Substitutions in a minibinder against a RelE/ParE family toxin

The target was a RelE/ParE family toxin from a type II toxin-antitoxin system of Bacteroidota. The site lay across its strands and neighbouring loops, with a helix at one edge, and offered a mixture of hydrophobic, polar and charged side chains.

The target sequence: MATRKVVWSPRASKELKAILEFYILRNGNKRYSKKVLNSVEKLMTTIASNNHIGRPTSNDRTRVVTHDVFLIFYEISEDEINILSFWDNRQNPDNSITKVDP

The starting design, a helical minibinder of 80 residues: MSPLEAAYRGILRRLRDPSYKPSLHDLFEDAKILYMAAKKEGEKRLKRDLRKLLKEYKKGISEEEFRKKMLEILEKRENQ

Modelled complex:
Amino acid sequence: MATRKVVWSPRASKELKAILEFYILRNGNKRYSKKVLNSVEKLMTTIASNNHIGRPTSNDRTRVVTHDVFLIFYEISEDEINILSFWDNRQNPDNSITKVDP
Amino acid sequence: MSPLEAAYRGILRRLRDPSYKPSLHDLFEDAKILYMAAKKEGEKRLKRDLRKLLKEYKKGISEEEFRKKMLEILEKRENQ
């Protein structure tokens, strides 16, 4: 079974970076953000070897997977898994967008 | 189209298809995805209804009943 290369879109890269930086600033150290990054790297390895682990969406190529408090949207192409969006569900507590302080 | 709407439409379409034969695990994963997306997008009613449904999974709800309740929740939102 061929393993596809994982490619991060500019949007998903910025979203992950923002999440990591948010927790570094909030916590005053890198410990949690390093844990998040390690778990995300393990998830990417899993998606690369098991491309259909996520659930299909309204189109044929885009899938979504949950990982802890994160929601990851990705696309399967011939040679690549393209990470489209990376959301941290905890950064939007409750149902009020206006309460989220970046 | 927002990621919530993309997931929502795909899931609703599948639930309405009589030939679709999901496992209980498939239904649970779809409900979890919608719950997290609804929470992210500030959709209070959808989030609340899906949280209740996800709790039913832990109590041993049948596949048929989970699917029925999930479809009811999603059609309720569609009519709003």
């Amino acid at each position: 079974m061929a393993t596809r290369k994982v490619v991060w879109s500019p949007r998903a890269s910025k979203e992950l970076k923002a999440i990591l930086e948010f927790y570094i600033l909030r916590n005053g150290n890198k410990r949690y953000s390093k844990k998040v990054l390690n778990s995300v790297e393990k998830l990417m390895t899993t998606i690369a070897s098991n491309n259909h682990i996520g659930r299909p969406t309204s189109n044929d190529r885009t899938r979504v997977v949950t990982h802890d408090v994160f929601l990851i949207f990705y696309e399967i192409s011939e040679d690549e898994i393209n990470i489209l969006s990376f959301w941290d569900n905890r950064q939007n507590p409750d149902n009020s967008i206006t309460k989220v302080d970046p | 189209m927002s990621p919530l709407e993309a997931a929502y439409r795909g899931i609703l379409r599948r639930l309405r298809d009589p030939s679709y034969k999901p496992s209980l695990h498939d239904l649970f994963e779809d409900a979890k995805i919608l719950y997290m997306a609804a929470k992210k997008e500030g959709e209070k009613r959808l989030k609340r209804d899906l949280r209740k449904l996800l709790k039913e999974y832990k109590k041993g709800i049948s596949e048929e009943e989970f699917r029925k309740k999930m479809l009811e929740i999603l059609e309720k939102r569609e009519n709003q």

Every structure and every effect on binding described here was predicted by computation, and none was measured. Each variant was compared with the parent, meaning the best design up to that point.

The first substitution was Lys40 to Arg, in helix 2 of the binder, where the lysine rested against target Trp87. Predicted binding was improved, and the variant became the parent. The binder shifted on the target, and the arginine kept the Trp87 contact while forming a salt bridge with target Glu15, despite lying near the positive charge of target Arg11. Its longer reach and flat guanidinium group may have suited this spot, although the shift made it hard to credit the salt bridge alone.

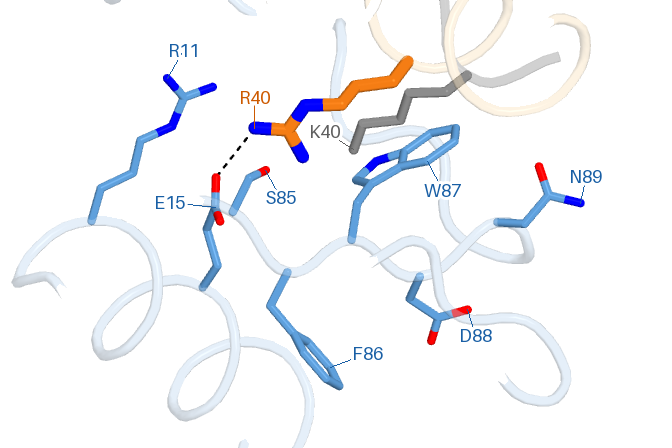
Lys40 to Arg, with the old side chain in gray, the new one in orange, and target residues including Arg11, Glu15 and Trp87 in blue. Each close-up shows one of several predicted models, with close polar atoms joined by dashes; only those that persist from model to model count as bonds in the text.

Met36, a turn away on binder helix 2, was changed to Phe. The methionine lay against target Thr66, Phe70, Leu71 and Asn89. The substitution was predicted to impair binding and was not kept. The phenylalanine still met Thr66, Leu71 and Asn89 but lost Phe70. Both residues are hydrophobic, so the likely difference was shape, with a rigid ring following the surface less well than a flexible chain.

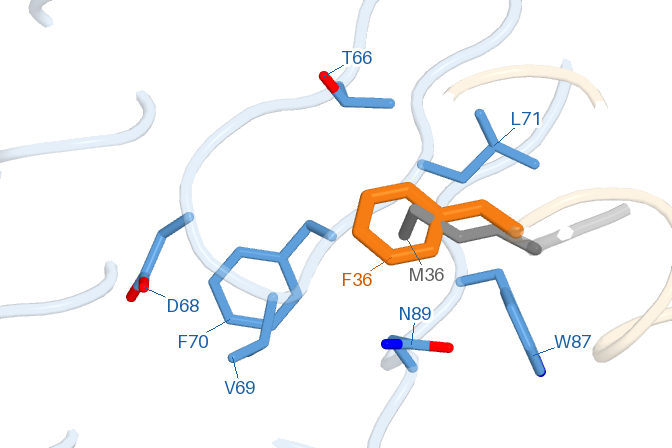
Met36 to Phe, among target Thr66, Phe70, Leu71 and Asn89.

The next variant changed Met36 to Ile, again replacing the side chain that touched target Thr66, Phe70, Leu71 and Asn89. The predicted effect was negative, so methionine stayed. This binder could not be placed reliably on the target, which left its contacts unknown. Isoleucine is shorter and branches close to the backbone, and it may have lacked the reach for this patch.

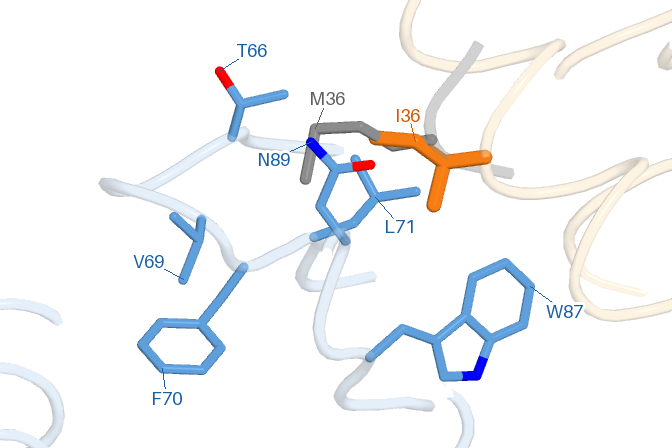
Met36 to Ile, with target Thr66, Val69, Phe70, Leu71 and Asn89.

Glu29 to Asp shortened an acidic side chain on binder helix 2 that only grazed target Thr66. Predicted binding was essentially unchanged, and the parent was retained. The aspartate made no lasting contact with the target. The charge was preserved, and there was probably little interaction to lose.

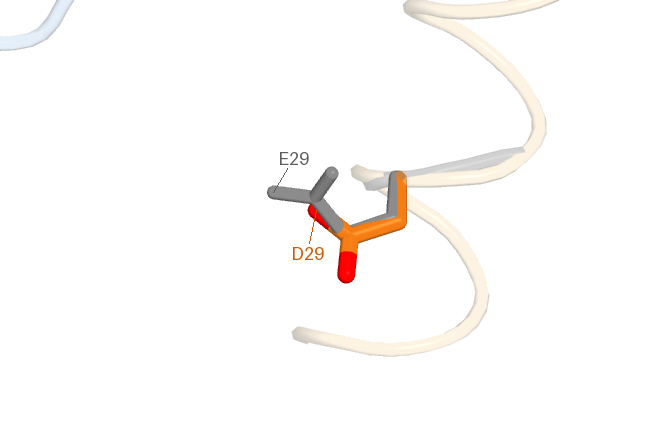
Glu29 to Asp, with the parent laid onto the variant's pose and no target residue near enough to draw.

In binder helix 1, Ala6 was changed to Leu. The alanine's backbone was hydrogen bonded to the backbone of target Ser58, in a loop. Predicted binding was greatly improved, and Leu6 joined Arg40 in the parent. The leucine preserved that bond, added further hydrogen bonding from its backbone to Ser58, and packed against target Thr57. A larger hydrophobic side chain probably seated the helix more snugly against the loop, and may have sheltered the hydrogen bonds from water.

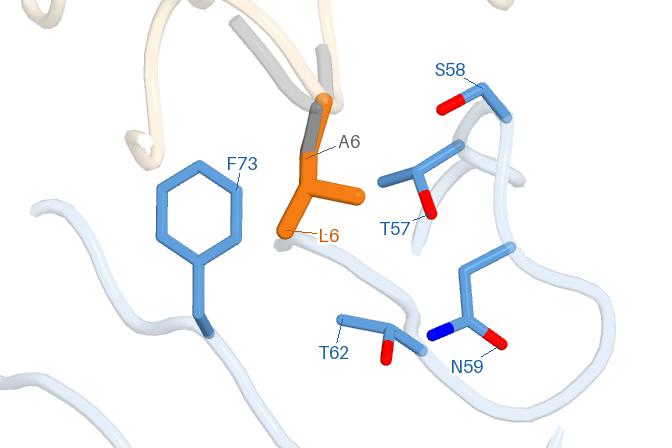
Ala6 to Leu, beside target Thr57, Ser58, Thr62 and Phe73.

Pro3 to Ile altered the beginning of binder helix 1, where the proline leaned on target Phe73. The predicted effect was neutral, and the substitution was not carried forward. The isoleucine touched the same ring. Elsewhere, binder Leu6 also reached Phe73, while binder Met36 lost a contact it had acquired with target Val69. One modest hydrophobic contact seemed simply to have replaced another.

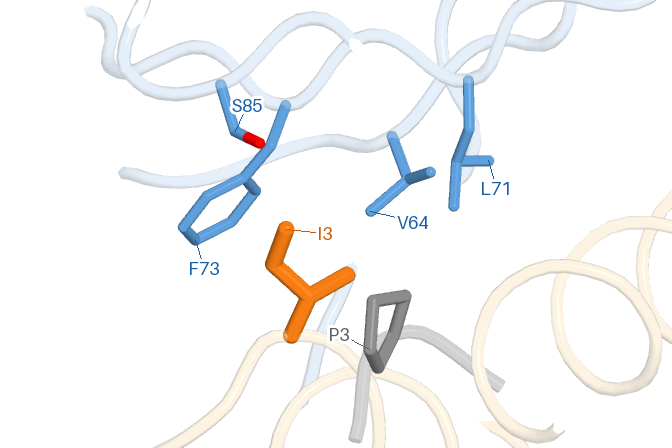
Pro3 to Ile, near target Val64, Leu71, Phe73 and Ser85.

Binder Met36 was then changed to Asp. In this parent the methionine spanned target Thr66, Val69, Phe70, Leu71 and Asn89. Predicted binding was sharply reduced, and the variant was dropped. No dependable arrangement of the complex emerged. A short, charged side chain would probably have left the largely hydrophobic patch uncovered, and burying a carboxylate without a partner costs it favorable interactions with water.

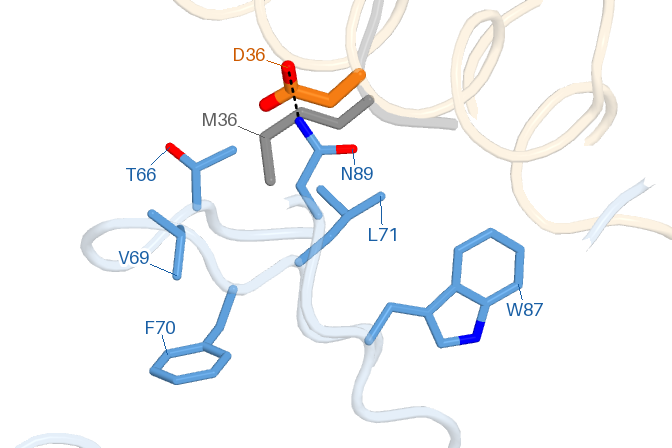
Met36 to Asp, with target Thr66, Val69, Phe70, Leu71 and Asn89.

Arg14 to Pro came next, in binder helix 1. The arginine lay against target Pro56 and hydrogen bonded to its backbone, close to the like charge of target Arg55. This substitution was predicted to impair binding severely, so Arg14 remained. The proline had no persistent contact with the target. It cannot donate a hydrogen bond and tends to disrupt helices, so lost contacts, a distorted helix or both could have been responsible.

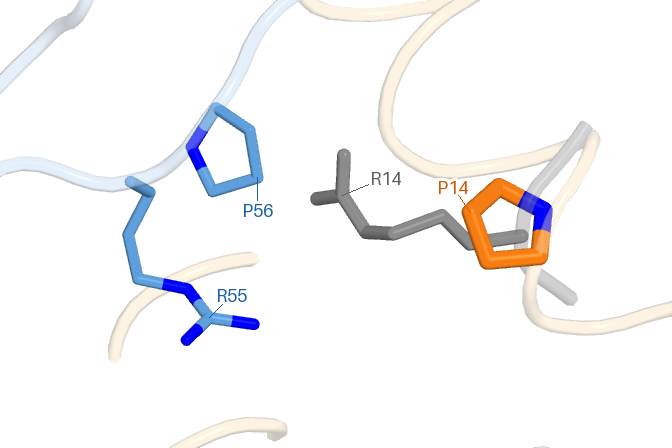
Arg14 to Pro, beside target Arg55 and Pro56.

Ile33, on binder helix 2, sat against target Arg55, Val64 and Leu71, and was changed to Glu. The predicted effect was strongly negative, and the parent stood. The variant's position on the target was too uncertain for contacts to be assigned. Although glutamate could in principle pair with Arg55, placing a charge against Val64 and Leu71 probably cost much more than such a pairing could return.

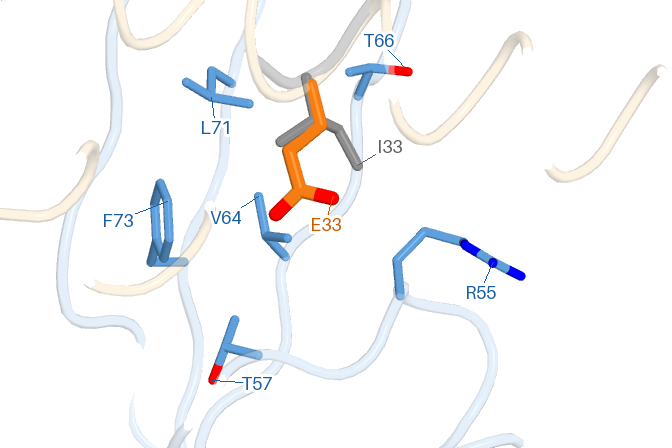
Ile33 to Glu, with the variant laid onto the parent's pose near target Arg55, Val64 and Leu71.

Another variant changed binder Met36 to Tyr, at the position covering target Thr66, Val69, Phe70, Leu71 and Asn89. Predicted binding was reduced, and methionine was again retained. The tyrosine touched all the same residues and added a hydrogen bond to the backbone of target Asp68, so the contacts alone did not explain the result. The binder did move, which suggested that accommodating the ring compromised the overall fit.

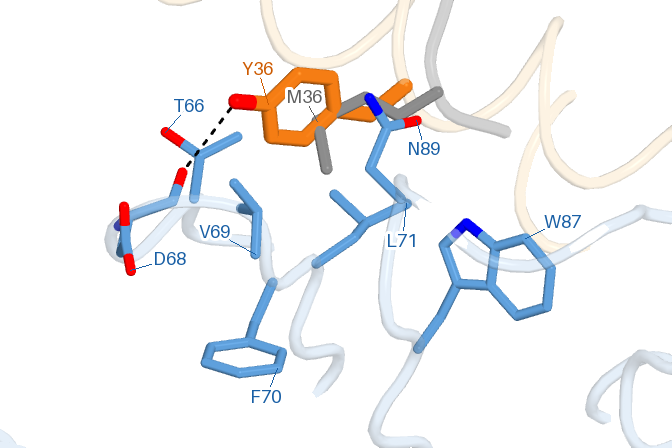
Met36 to Tyr, among target Thr66, Asp68, Val69, Phe70 and Leu71.

Ile33 to Thr put a smaller, more polar residue where the binder met target Arg55, Val64 and Leu71. Predicted binding was greatly reduced, and the substitution was discarded. The threonine reached only Val64, and binder Met36 lost target Val69. New contacts from binder Phe28, Lys39 and Arg51 to target Val100, Asn92 and Ile97, respectively, did not compensate. Threonine branches as isoleucine does, so this result and the glutamate result together pointed to a need for hydrophobic bulk.

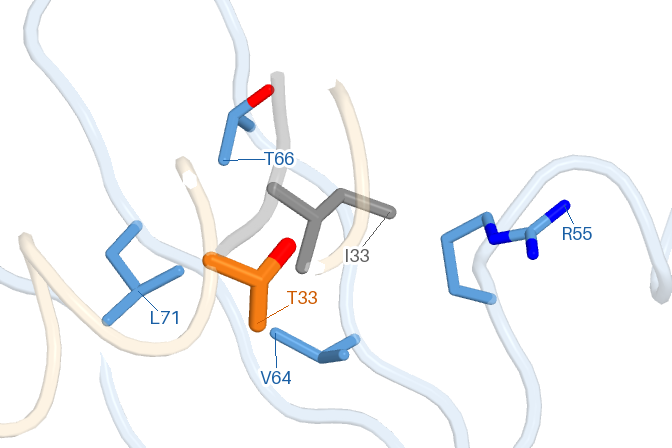
Ile33 to Thr, facing target Arg55, Val64, Thr66 and Leu71.

Back in binder helix 1, Leu6 was changed to Arg. The leucine touched target Thr57 and hydrogen bonded through its backbone to target Ser58. The substitution was predicted to impair binding markedly, and leucine was kept. The arginine contacted target Thr57 and Thr62 and held the bond between the backbones, but the additional bonding to Ser58 disappeared, as did a hydrogen bond from binder Arg40 to target Ser85. Size alone therefore seemed insufficient here, and a charged group was probably a poor match for the space that leucine filled.

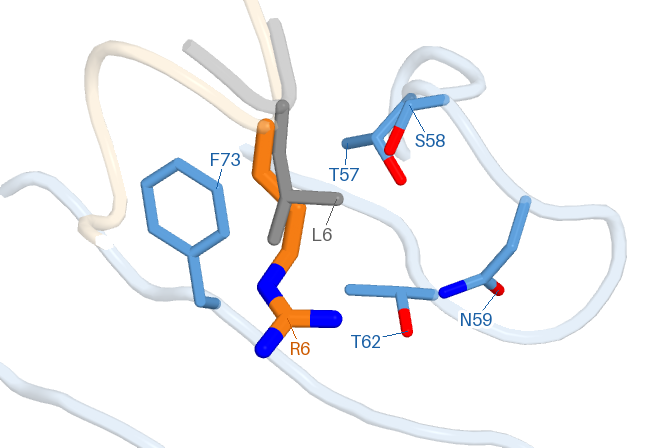
Leu6 to Arg, beside target Thr57, Ser58, Thr62 and Phe73.

Arg40 to Glu reversed a charge on binder helix 2. The arginine lay on target Trp87 near Arg11, with a salt bridge to Glu15 and a hydrogen bond to Ser85. Predicted binding was about unchanged, and Arg40 stayed in the parent. The glutamate kept only the Trp87 contact, but the binder repositioned, bringing its Pro3, Leu6 and Ala7 against target Trp87, Thr62 and Phe73, respectively. Those gains may have offset the lost polar interactions, and the salt bridge with Glu15 appeared to be dispensable.

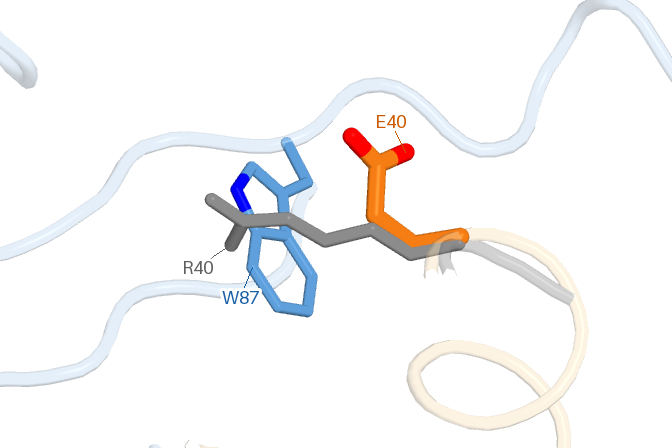
Arg40 to Glu at target Trp87, with the parent laid onto the variant's pose.

Arg13, which made only glancing contact from binder helix 1 with target Thr57 and Ser58, was changed to Ser. The predicted effect was negligible, and the parent was left as it was. The serine did not consistently reach the target. Removing so long a side chain with so little consequence suggested that this position was peripheral.

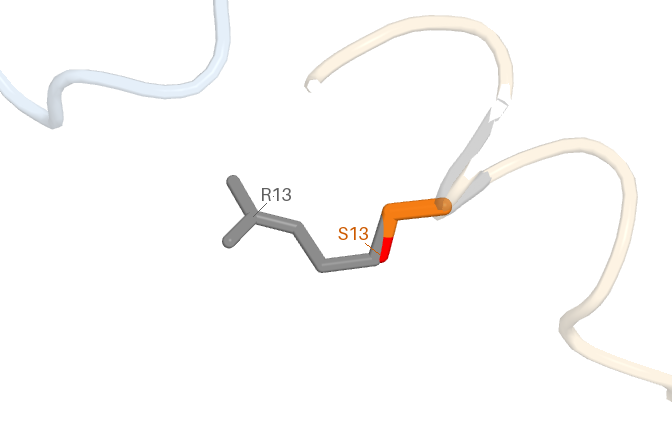
Arg13 to Ser, with the parent laid onto the variant's pose and no target residue within drawing range.

Ala37 to Gly removed a methyl group from binder helix 2, at a residue that lightly brushed target Leu71. Predicted binding was reduced, so alanine was retained. The glycine only skimmed target Leu71 and Trp87. Binder Leu6 and Ala7 gained contacts with target Thr62 and Phe73, respectively, while binder Met36 lost target Val69. These mixed changes gave no clear explanation, but glycine's flexibility may have loosened the helix that carried Ile33 and Met36.

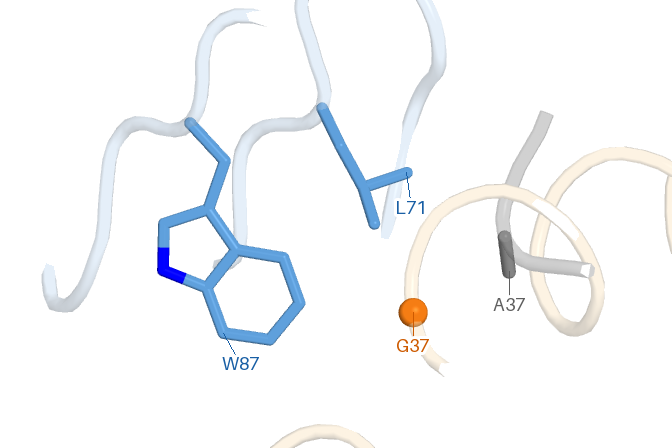
Ala37 to Gly, near target Leu71 and Trp87.

Binder Arg14 was next changed to His, replacing the side chain that lay along target Pro56 and bonded to its backbone. The predicted effect was large and negative, and the variant was set aside. The histidine still touched Pro56 but made no hydrogen bond to it. Binder Arg13 picked up bonds to the backbone of target Thr57 and Ser58, binder Leu6 reached target Thr62, and binder Met36 lost target Val69. Since histidine disturbs a helix much less than proline, the hydrogen bond missing from both variants became the likelier common cause.

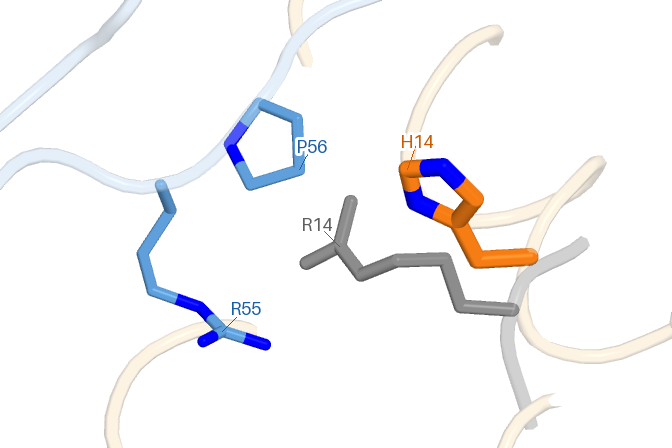
Arg14 to His, beside target Arg55 and Pro56.

Arg40 to Phe placed an aromatic ring where the binder's arginine had engaged target Glu15, Ser85 and Trp87. It was predicted to impair binding and was not adopted. The phenylalanine packed against target Trp87 and Pro93, and binder Pro3 and Glu41 also met Trp87, but the salt bridge and hydrogen bond were gone. Glutamate had lost those too without a penalty, so this spot near the target's charged helix may have preferred a flexible polar side chain more than any particular bond.

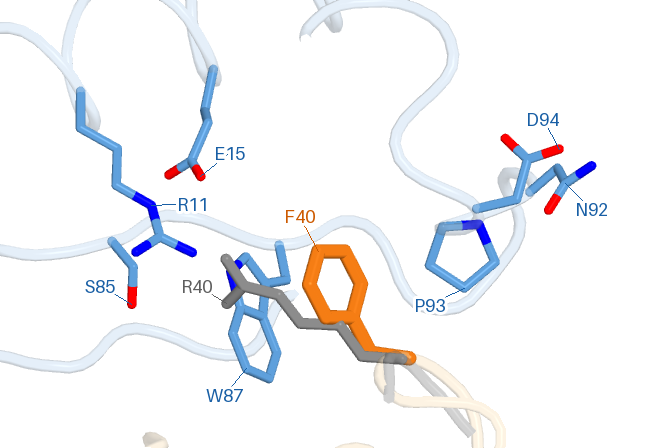
Arg40 to Phe, with target Arg11, Glu15, Ser85, Trp87 and Pro93.

Pro3, resting on target Phe73 at the start of binder helix 1, was changed to Tyr. The predicted effect was positive, and the new parent carried Tyr3, Leu6 and Arg40. The tyrosine kept Phe73 and extended to target Arg11, Leu84 and Ser85, while binder Ala7 also settled against Phe73. As isoleucine had made no real difference here, the gain probably came from the ring's wider coverage rather than from the removal of proline.

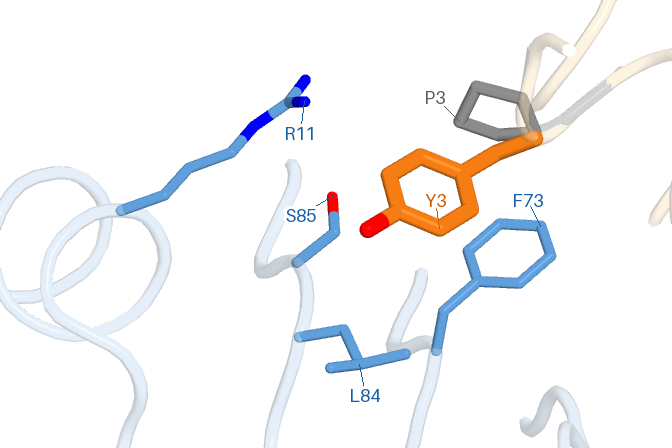
Pro3 to Tyr, among target Arg11, Phe73, Leu84 and Ser85.

Leu6 to Ile moved the branch point of a side chain on binder helix 1. In this parent, the leucine's steady contacts were its backbone hydrogen bonds with target Ser58. Predicted binding was effectively unchanged, and leucine remained. The isoleucine kept those bonds and touched target Thr57, Thr62 and Phe73, while binder Lys39 met target Trp87. The added contacts brought no evident advantage, suggesting that either aliphatic side chain filled the space adequately.

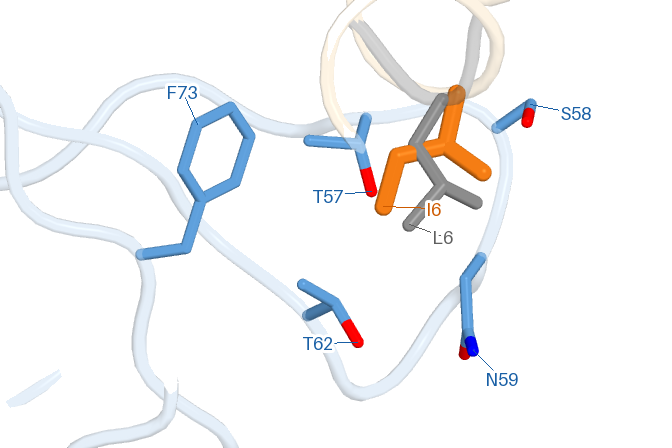
Leu6 to Ile, beside target Thr57, Ser58, Thr62 and Phe73.

The best design combined Pro3 to Tyr, Ala6 to Leu and Lys40 to Arg. Its predicted binding was greatly improved over the start, and its interface was modelled with confidence.

Its sequence: MSYLELAYRGILRRLRDPSYKPSLHDLFEDAKILYMAAKREGEKRLKRDLRKLLKEYKKGISEEEFRKKMLEILEKRENQ

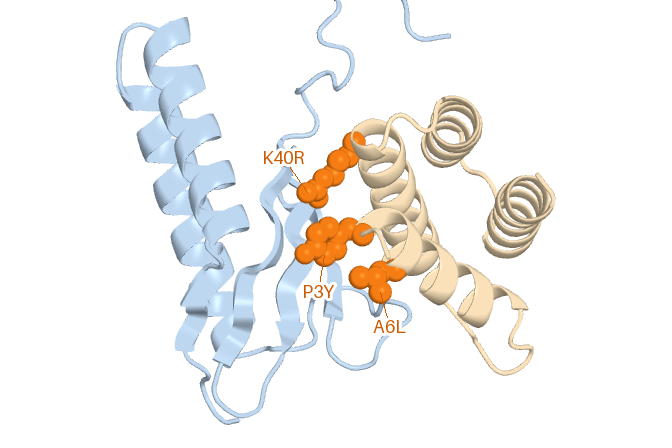
The whole final complex, with the target in pale blue, the binder in pale orange, and the substituted side chains Tyr3, Leu6 and Arg40 as orange spheres.

Several contacts in this design were never tested by substitution, so their importance remained unknown. Binder Asp26 and Asp30 formed salt bridges with target Arg55, to which binder Tyr20 also hydrogen bonded. Binder Lys32 and Lys39 engaged target Thr66 and Asn89, respectively, and Lys47 and Arg51 on binder helix 3 paired with target Asp101.

On binder helix 1, the predictions favored a broad aromatic residue, tyrosine, at position 3 over target Phe73, leucine or isoleucine at position 6 beside the target's Ser58 loop, and arginine at position 14 to reach the backbone of target Pro56. On helix 2 they favored hydrophobic isoleucine at 33 over target Val64 and Leu71, flexible methionine at 36, and alanine over glycine at 37. Position 40 did best with arginine, though glutamate served about as well, and positions 13 and 29 tolerated the shorter residues tried. The predictions weighed most heavily against arginine at 6, acidic residues at 33 or 36, threonine at 33, and proline or histidine at 14. Less severely, they also disfavored rings or early branching at 36 and phenylalanine at 40.